The protein to be bound is a DUF5615 domain-containing protein from Halobacteriales, and the site chosen on it poses a problem of mixed chemistry. A short helical stretch presents several acidic side chains with an arginine among them. Beside it lie a leucine and a proline, then a strand with another arginine, and finally a loop carrying an exposed tryptophan. A binder must answer negative charge, positive charge and greasy surface within a small area. Both the structures and the direction of each binding change described here are computed predictions; no measurement has confirmed them.

Target sequence: MKLLCDEHVPPAVANALRGEGIDAASLSEELGSGTKDTDLLDYAAKREYIILTNDTDFVGETGHAGILYYDDQQVSPRELAGAIRNVDDRLPDEELVDRTLFVPDGWV

The binder is a 73-residue miniprotein, and the design it starts from is the first baseline.

Starting binder sequence: NIMIVIDLENKKQAKEATRRIAELAREEGLKLTLIQPSKIKDEDGRELAIIDLPFESEKGDKFRIRLIFPKNN

Folding the sequences together gives this model.
């Protein structure tokens, strides 16, 4: 699993993901600050990044390698990373193509 | 509504079963819709992970395959 964290994802979440052995890249490190949602979608799709986001505008989008959506900005970084570890342990990446999963949700 | 339940030994088997089931479903023209995770405890208090794989045919027929396996394996 190769994740691209959007600019609003806290660094503590990206660090927790790496602690779980998940390849997590930061959008601001890849494209710089202020990247538009459409540019993020295009960048991620071309590189087969699964997007981690809190932005509802991504929910239900197609033409991507997968979207992991969390609704609570106060979510524990450990809880979110653990749920995403559970997604990666159970689902092949190809099943995430054009799909939005809600995390942590029942992935705990 | 039809549900098939598959008991698996570990999470590695669950990932491979999901891959195989999805491949076969695509060959049969079935669409995998919303994947639903959950968990239960067995009689010994051990946590079991559940992945529900819901499918829909072109005619709108719906069924699901439930994978059950040990959470910490």
């Amino acid at each position: 699993m190769k994740l691209l964290c959007d600019e609003h994802v806290p660094p503590a979440v990206a660090n927790a993901l790496r602690g779980e052995g998940i390849d997590a890249a930061s959008l601001s490190e890849e494209l710089g600050s202020g990247t538009k949602d459409t540019d993020l979608l295009d960048y991620a799709a071309k590189r087969e990044y699964i997007i981690l986001t809190n932005d509802t505008d991504f929910v239900g989008e197609t033409g991507h390698a997968g979207i992991l959506y969390y609704d609570d900005q106060q979510v524990s970084p450990r809880e979110l990373a653990g749920a995403i570890r559970n997604v990666d342990d159970r689902l092949p990446d190809e099943e995430l193509v054009d799909r939005t999963l809600f995390v942590p949700d029942g992935w705990v | 509504n039809i549900m098939i339940v598959i008991d698996l030994e570990n999470k590695k088997q669950a990932k491979e079963a999901t891959r195989r089931i999805a491949e076969l479903a695509r060959e049969e023209g079935l669409k995998l819709t919303l994947i639903q995770p959950s968990k239960i405890k067995d009689e010994d208090g051990r946590e079991l992970a559940i992945i529900d794989l819901p499918f829909e045919s072109e005619k709108g027929d719906k069924f699901r395959i439930r994978l059950i396996f040990p959470k910490n394996n």

In the modelled complex, the binder's first helix lies along the target's acidic stretch. There K11 pairs with D89, K15 with D88, R19 with E94 and R26 with E95, all as salt bridges. K15 also hydrogen-bonds through its side chain to the backbone of D88 and packs against D89, R90, L91 and P92. T18 rests on P92, and A22 on E95. From the loop after the helix, the backbones of L32 and T33 hydrogen-bond to R99, while I35 packs on L91, R99 and W107. On the strands, P37 covers G106 and W107, I51 covers R90 and W107, and F69 covers R90. K71 reaches the backbone of V108.

The first round changes three positions: R to N at position 26, P to D at position 37 and F to M at position 69. Here the three edits are examined together, and predicted binding to the target is greatly diminished by them. In the baseline, R26 pairs with the target's E95, P37 packs on G106 and W107, and F69 lies against R90. The model finds no trustworthy pose for the variant, so its new contacts cannot be read. Asparagine has no charge to offer E95, which may contribute, but the three effects cannot be separated.

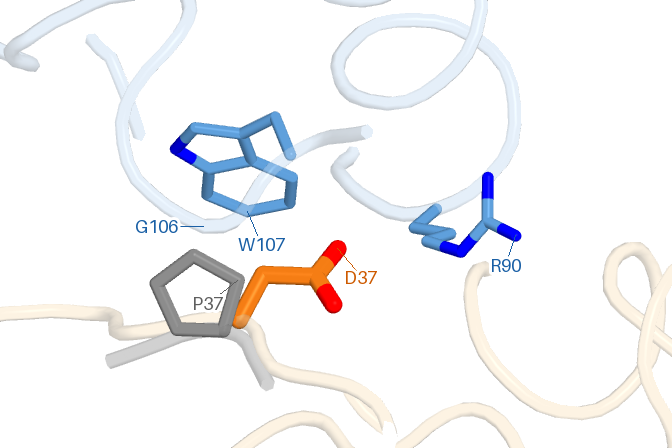
Close-up of P37D laid onto the earlier design's pose, with the old side chain in gray, the new one in orange and target residues R90, G106 and W107 in blue. Each close-up shows one of several predicted models, with close polar atoms joined by dashes; the text goes by what most predictions agree on, which may be fewer bonds.

The next round pairs K to A at position 15, on the helix, with F to M at position 69, on the fourth strand. Model output for the pair: badly impaired binding to the target. K15 had held D88 by charge and hydrogen bond and packed along D89 to P92; F69 had packed on R90. No dependable placement emerges for the variant. Alanine has neither lysine's charge nor its length, a likely source of trouble beside D88, although F69M shares the responsibility.

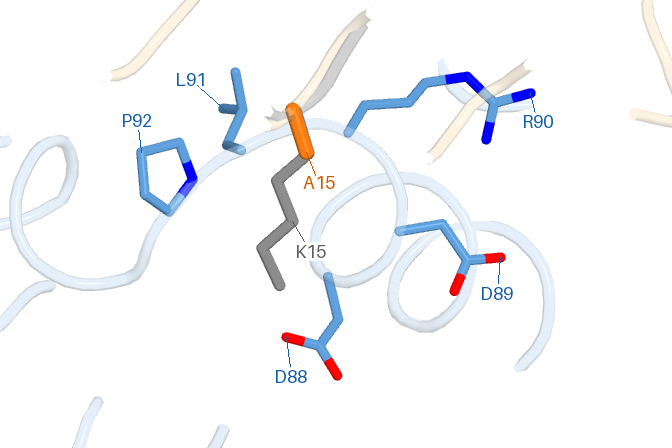
K15A overlaid on the earlier design's pose, near target residues D88, D89, R90, L91 and P92.

The helix position is then edited alone: K to P at position 15. The predicted affinity of the K15P variant, set against the baseline, comes out far behind. The contacts at stake are the same ones to D88 and its neighbors, and again the complex cannot be modelled with confidence. Proline removes the positive charge that faces D88, and it is also a poor fit within a helix; either could account for the loss.

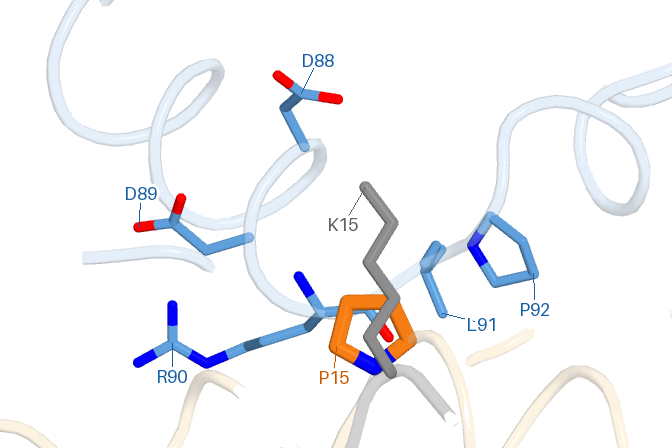
K15P overlaid on the earlier design's pose, with target residues D88, D89, R90, L91 and P92.

Another round brings in three tryptophans: T to W at position 33, P to W at position 37 and I to W at position 51. On the computed evidence, this set is a heavy loss for binding. The baseline's T33 gives a backbone hydrogen bond to R99, P37 packs on G106 and W107, and I51 packs on R90 and W107. With the tryptophans, the model commits to no pose. Three such large side chains may simply be too bulky for a close interface, though which of them does the harm is unknown.

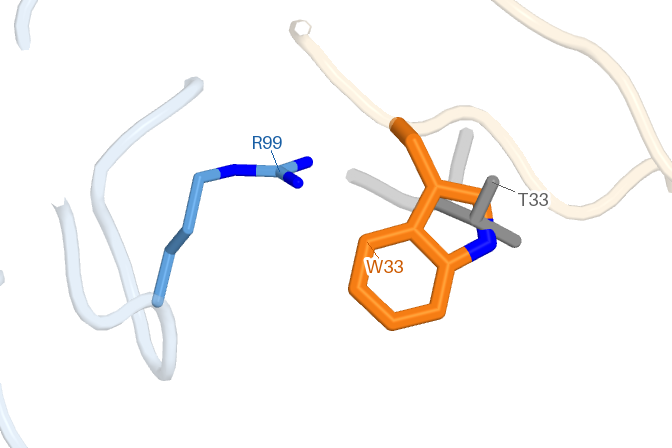
T33W overlaid on the earlier design's pose, beside target residue R99.

The following round combines K to I at position 15, R to Y at position 19 and T to S at position 33. Introducing these edits into the binder sharply decreases its predicted affinity for the target. K15 and R19 had formed salt bridges with D88 and E94, and R19 had also packed on P92; T33 had bonded to R99 through its backbone. The variant's arrangement on the target is left unresolved. Two positive charges vanish opposite acidic residues, which is the likeliest reason, but the serine edit is not excluded.

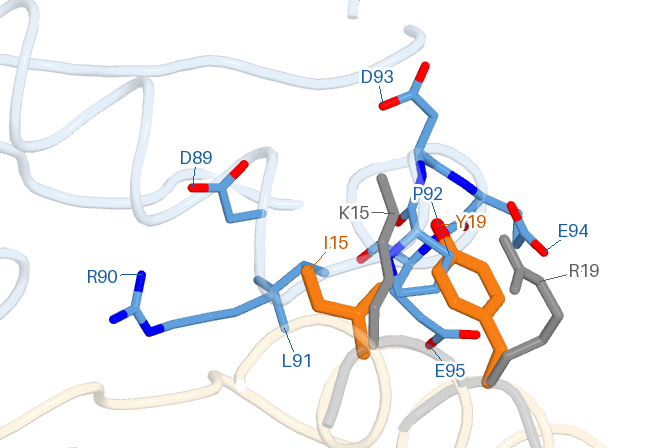
K15I and R19Y overlaid on the earlier design's pose, with target residues D89 through E95.

Next come A to V at position 22, Q to K at position 36 and P to G at position 37. Here the trio is examined against the same baseline, and predicted binding to the target is enhanced by it. V22 packs on E95 just as A22 did. K36, where glutamine had no lasting contact, only grazes W107, and G37 keeps just a light touch on G106 and W107 where proline had packed. Elsewhere, T18 gains a side-chain hydrogen bond to the backbone of R90, R26 comes near the like-charged R99, and K71 loses its bond to V108. The contacts do not clearly explain the gain or say which edit brings it. V22, K36 and G37 all enter the new baseline.

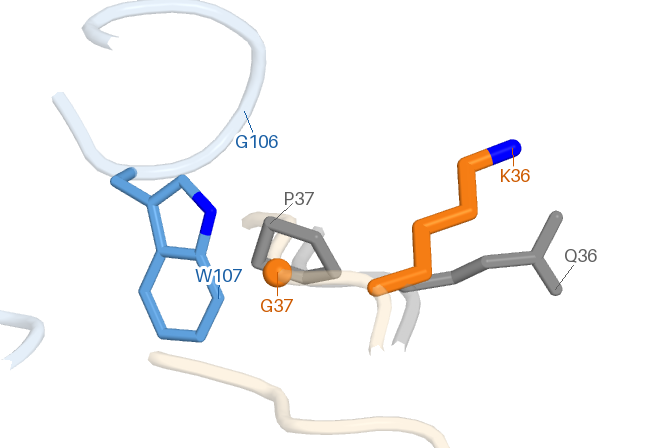
P37G and Q36K at the second strand, near target residues G106 and W107.

A single loop edit follows: L to Y at position 32. Model output for L32Y: severely impaired binding to the target. In the baseline, L32 makes only slight contact with E95 and R99, and with tyrosine the model no longer gives a reliable complex. Tyrosine is larger than leucine and may not fit the same space, but such thin contacts do not by themselves explain so large a drop.

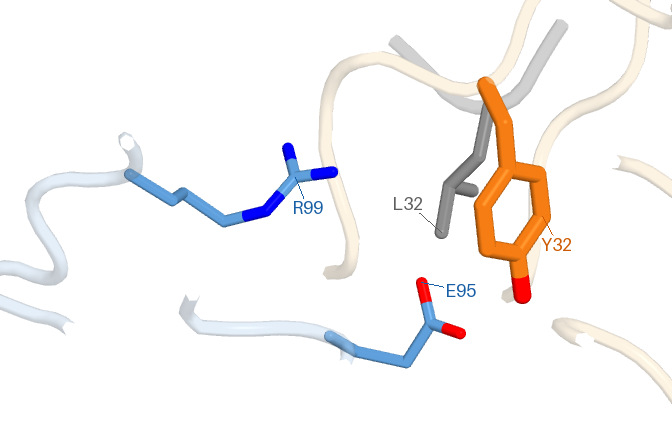
L32Y overlaid on the earlier design's pose, near target residues E95 and R99.

This round joins R to V at position 26, K to F at position 36 and F to Y at position 69. The predicted affinity of the triple variant, set against the baseline, comes out far behind. R26 had its salt bridge with E95, despite lying close to R99; K36 had grazed W107, and F69 had packed on R90. What replaces these contacts cannot be told, for want of a credible pose. Valine cannot pair with E95, a plausible part of the loss that the other two edits prevent us from isolating.

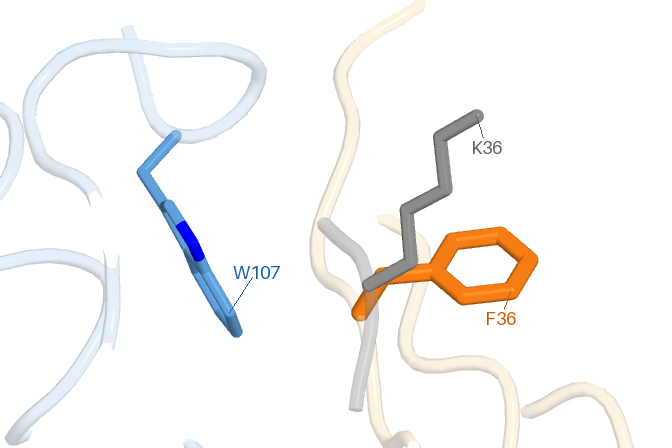
K36F overlaid on the earlier design's pose, beside target residue W107.

L to Y at position 32 returns, now with K to L at position 36. On the model's account, the pair is a severe loss for binding. Both baseline residues touch the target only lightly, L32 at E95 and R99, K36 at W107, and the variant again lacks a pose to trust. Since L32Y alone is already predicted to be very costly, this result shows only that K36L does not rescue it.

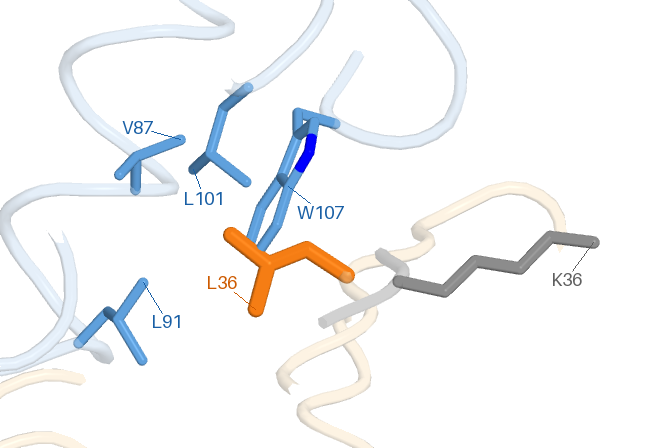
K36L overlaid on the earlier design's pose, with target residues V87, L91, L101 and W107.

Two helix edits come next: V to I at position 22 and R to S at position 26. Introducing them into the binder greatly decreases its predicted affinity for the target. This time the contacts can be read. I22 still packs on E95, and K15 gains packing on D89, but S26 has no steady contact where R26 had paired with E95. The missing salt bridge is the likeliest cause, because serine is uncharged, though V22I has not been tested by itself.

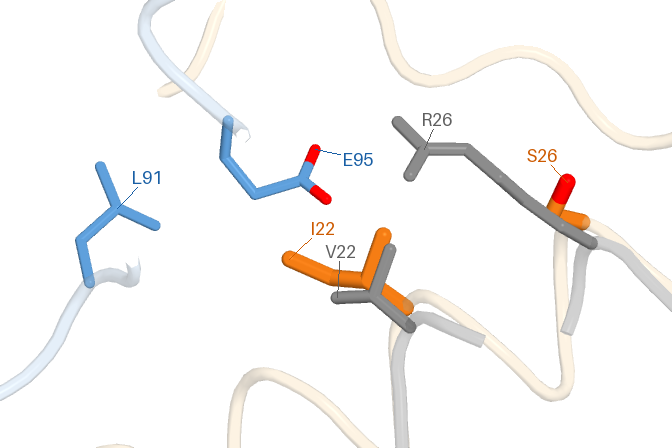
V22I and R26S on the first helix, near target residues L91 and E95.

The loop leucine is edited alone again, this time L to A at position 32. Here L32A is examined, and predicted binding to the target is strongly diminished by it. The light contacts with E95 and R99 are the only ones at stake, and no confident arrangement replaces them. Alanine is smaller than leucine and tyrosine larger, so a side chain of leucine's size may be what this spot needs. The direct contacts alone still do not account for the scale of the loss.

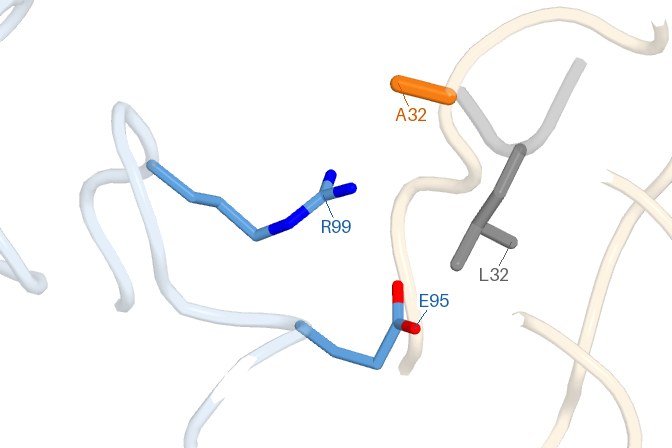
L32A overlaid on the earlier design's pose, near target residues E95 and R99.

Near the start of the helix, the edit is K to I at position 11. Model output for K11I: greatly impaired binding to the target. K11 packs on D89 and forms a salt bridge with it; for the isoleucine variant, the model cannot settle how the partners meet. Isoleucine is uncharged and cannot answer the aspartate, which probably explains at least part of the drop.

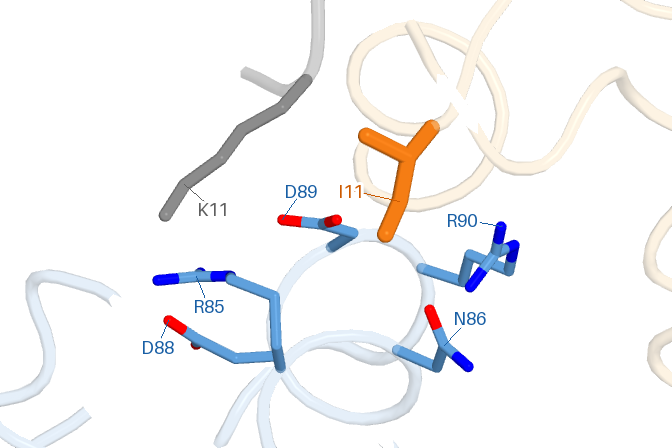
K11I overlaid on the earlier design's pose, with target residues R85, N86, D88, D89 and R90.

A further round makes three changes: K to E at position 15, I to R at position 51 and F to Y at position 69. The predicted affinity of this variant, set against the baseline, comes out far behind. K15 had bonded to D88 and packed on L91 and P92, I51 had packed on R90 and W107, and F69 on R90. The new contacts remain undefined. Glutamate would face the acidic D88, and arginine the basic R90, so repulsion between like charges is a reasonable inference, with the shares unassigned.

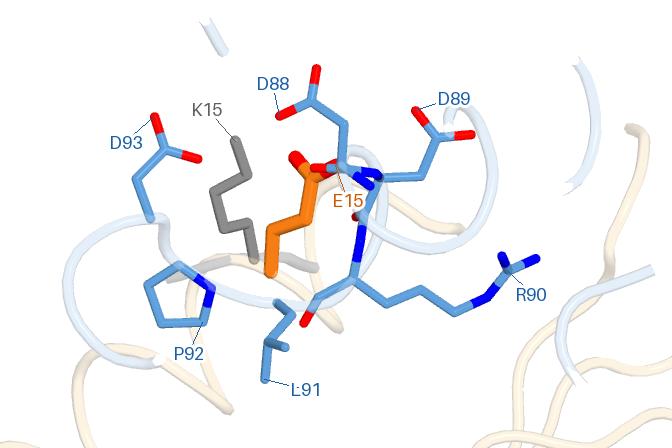
K15E overlaid on the earlier design's pose, with target residues D88 through D93.

Attention returns to the loop with L to D at position 34, alone. By prediction, L34D is a gain for binding. The aspartate touches R99 only lightly, just as the leucine did. T33 loses its backbone hydrogen bond to R99, and R26 no longer sits close to that arginine. A negative charge near R99 is probably favorable even without a formed salt bridge. D34 joins the baseline.

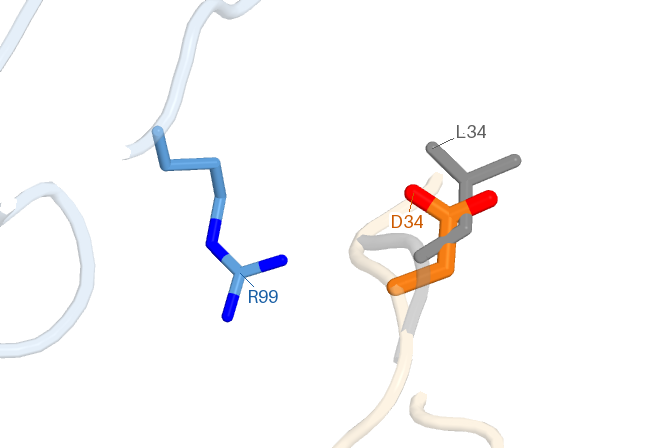
L34D in the loop, beside target residue R99.

The next pair is T to D at position 18 and K to W at position 39. Introducing both into the binder greatly decreases its predicted affinity for the target. T18 had hydrogen-bonded through its side chain to the backbone of R90 and packed on P92, while K39, on the second strand, had lightly touched G106 and V108. No sound pose is returned. Aspartate adds negative charge to a helix that faces an acidic stretch, a possible cause, but K39W may matter as much.

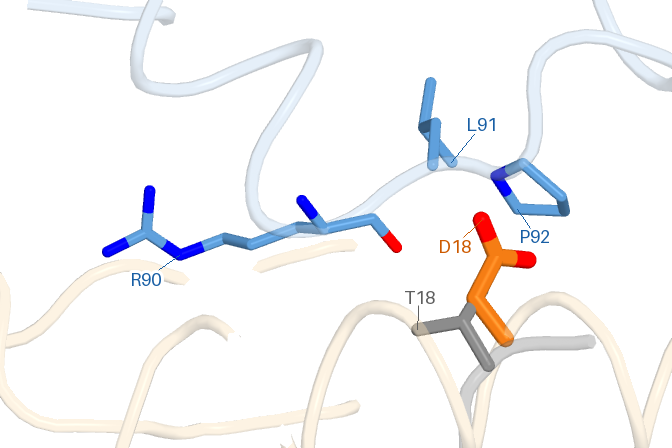
T18D overlaid on the earlier design's pose, near target residues R90, L91 and P92.

On the strands, A to E at position 49 and I to A at position 51 are combined with F to Y at position 69. Here the three are examined together, and predicted binding to the target is diminished by them, plainly but not drastically. E49 forms a salt bridge with R90, which A49 had only grazed, and Y69 packs on R90 as phenylalanine did. L8 also gains packing there, and R26 again nears R99. A51, however, keeps only a slight touch on W107 where isoleucine had packed on R90, L91 and W107. Alanine's smaller greasy surface may cost more than the new salt bridge returns.

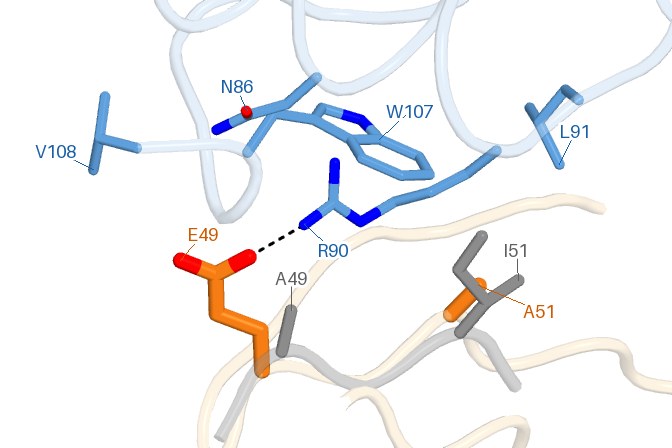
I51A and A49E on the third strand, with target residues N86, R90, L91, W107 and V108.

Another triple edit takes R to Y at position 19, R to N at position 26 and K to M at position 36. Model output for the set: severely impaired binding to the target. The baseline's R19 pairs with E94 and packs on P92, R26 pairs with E95, and K36 skims W107; the variant yields no pose worth interpreting. All three edits remove positive charge, two of them opposite glutamates, and that is the probable reason, although no single edit can be blamed.

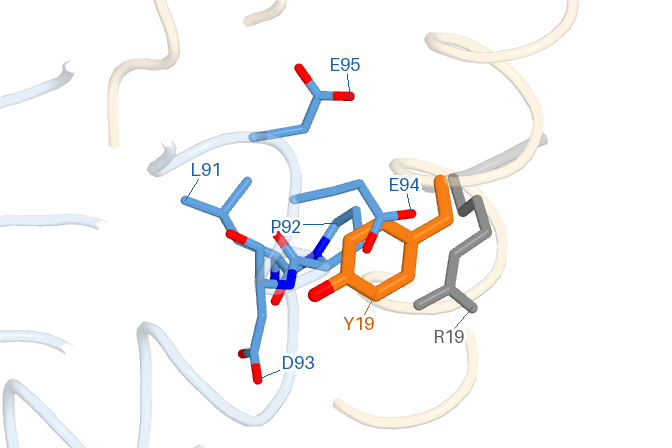
R19Y overlaid on the earlier design's pose, with target residues L91 through E95.

Now Q to L at position 13, on the helix, is joined by F to V at position 69. The predicted affinity of the double variant, set against the baseline, comes out ahead. Neither new side chain has steady contact with the target: L13 makes none, as Q13 made none, and V69 gives up phenylalanine's packing on R90. A14 now packs on R90 and V22 on E95, but K11 loses its contacts with D89, and I51 its packing on W107. These contacts do not explain the gain, nor can it be assigned to either edit. L13 and V69 are carried forward.

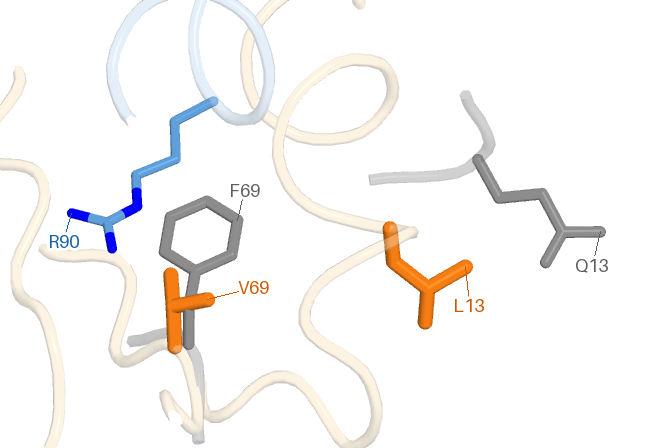
F69V and Q13L, near target residue R90.

One more round sets R to H at position 19, L to V at position 32 and D to N at position 34. As the model has it, the combination is a heavy loss for binding. H19 still packs on P92 but has a hydrogen bond to E94 in place of the salt bridge. V32 and N34 keep the same light contacts as before, and T33 regains its backbone bond to R99. Weaker charge pairing at positions 19 and 34 may contribute, yet such small changes in contact do not explain the size of the drop.

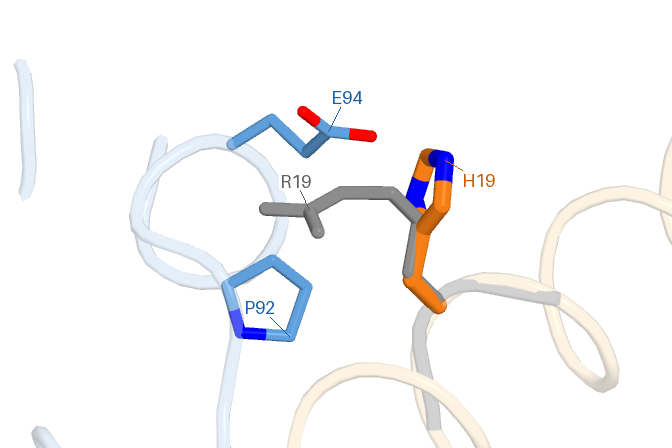
R19H on the first helix, with target residues P92 and E94.

The best design is therefore the baseline that this round failed to displace. It carries Q13L, A22V, L34D, Q36K, P37G and F69V, and it is predicted to bind far better than the starting design.

Final binder sequence: NIMIVIDLENKKLAKEATRRIVELAREEGLKLTDIKGSKIKDEDGRELAIIDLPFESEKGDKFRIRLIVPKNN

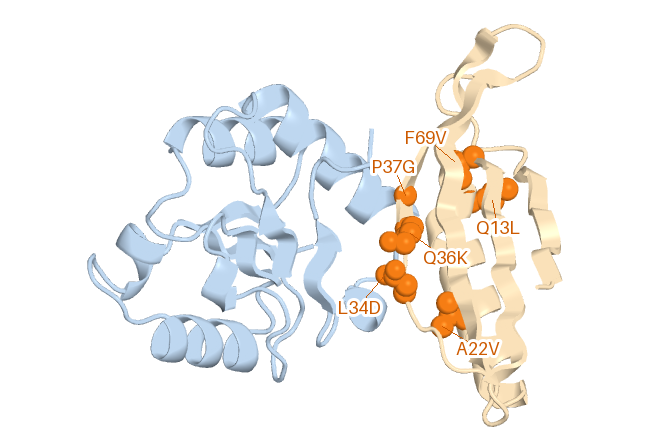
The whole final complex, with the target in pale blue, the binder in pale orange and the side chains that differ from the start shown as orange spheres.

What the predictions favor, first of all, is a helix that meets the target's acidic stretch with positive charge. Lysine at position 15 is the clearest case: alanine, proline, isoleucine and glutamate all lose heavily there, proline on its own. Lysine also looks necessary at position 11, where isoleucine alone is costly, even though its contact with D89 is absent from the best design. Arginines at positions 19 and 26 pair with E94 and E95, and every replacement tried loses, though always in company with other edits.

Around R99 the needs differ. Position 34 favors an acid, as the single change from leucine to aspartate shows. Position 32 favors leucine: alanine and tyrosine each fail alone, and valine fails within a group. The greasy patch calls for side chains of moderate size. I35 packs on L91, R99 and W107 and was never varied, while at position 51 tryptophan, arginine and alanine all appear in losing combinations.

Positions 13, 22, 36, 37 and 69 carry leucine, valine, lysine, glycine and valine in the best design, but these arrived in groups, so their separate worth is open. The predictions advise against removing positive charge from the helix, facing the target's acids with more acid, or crowding the interface with tryptophan, with the last of these resting only on combined edits.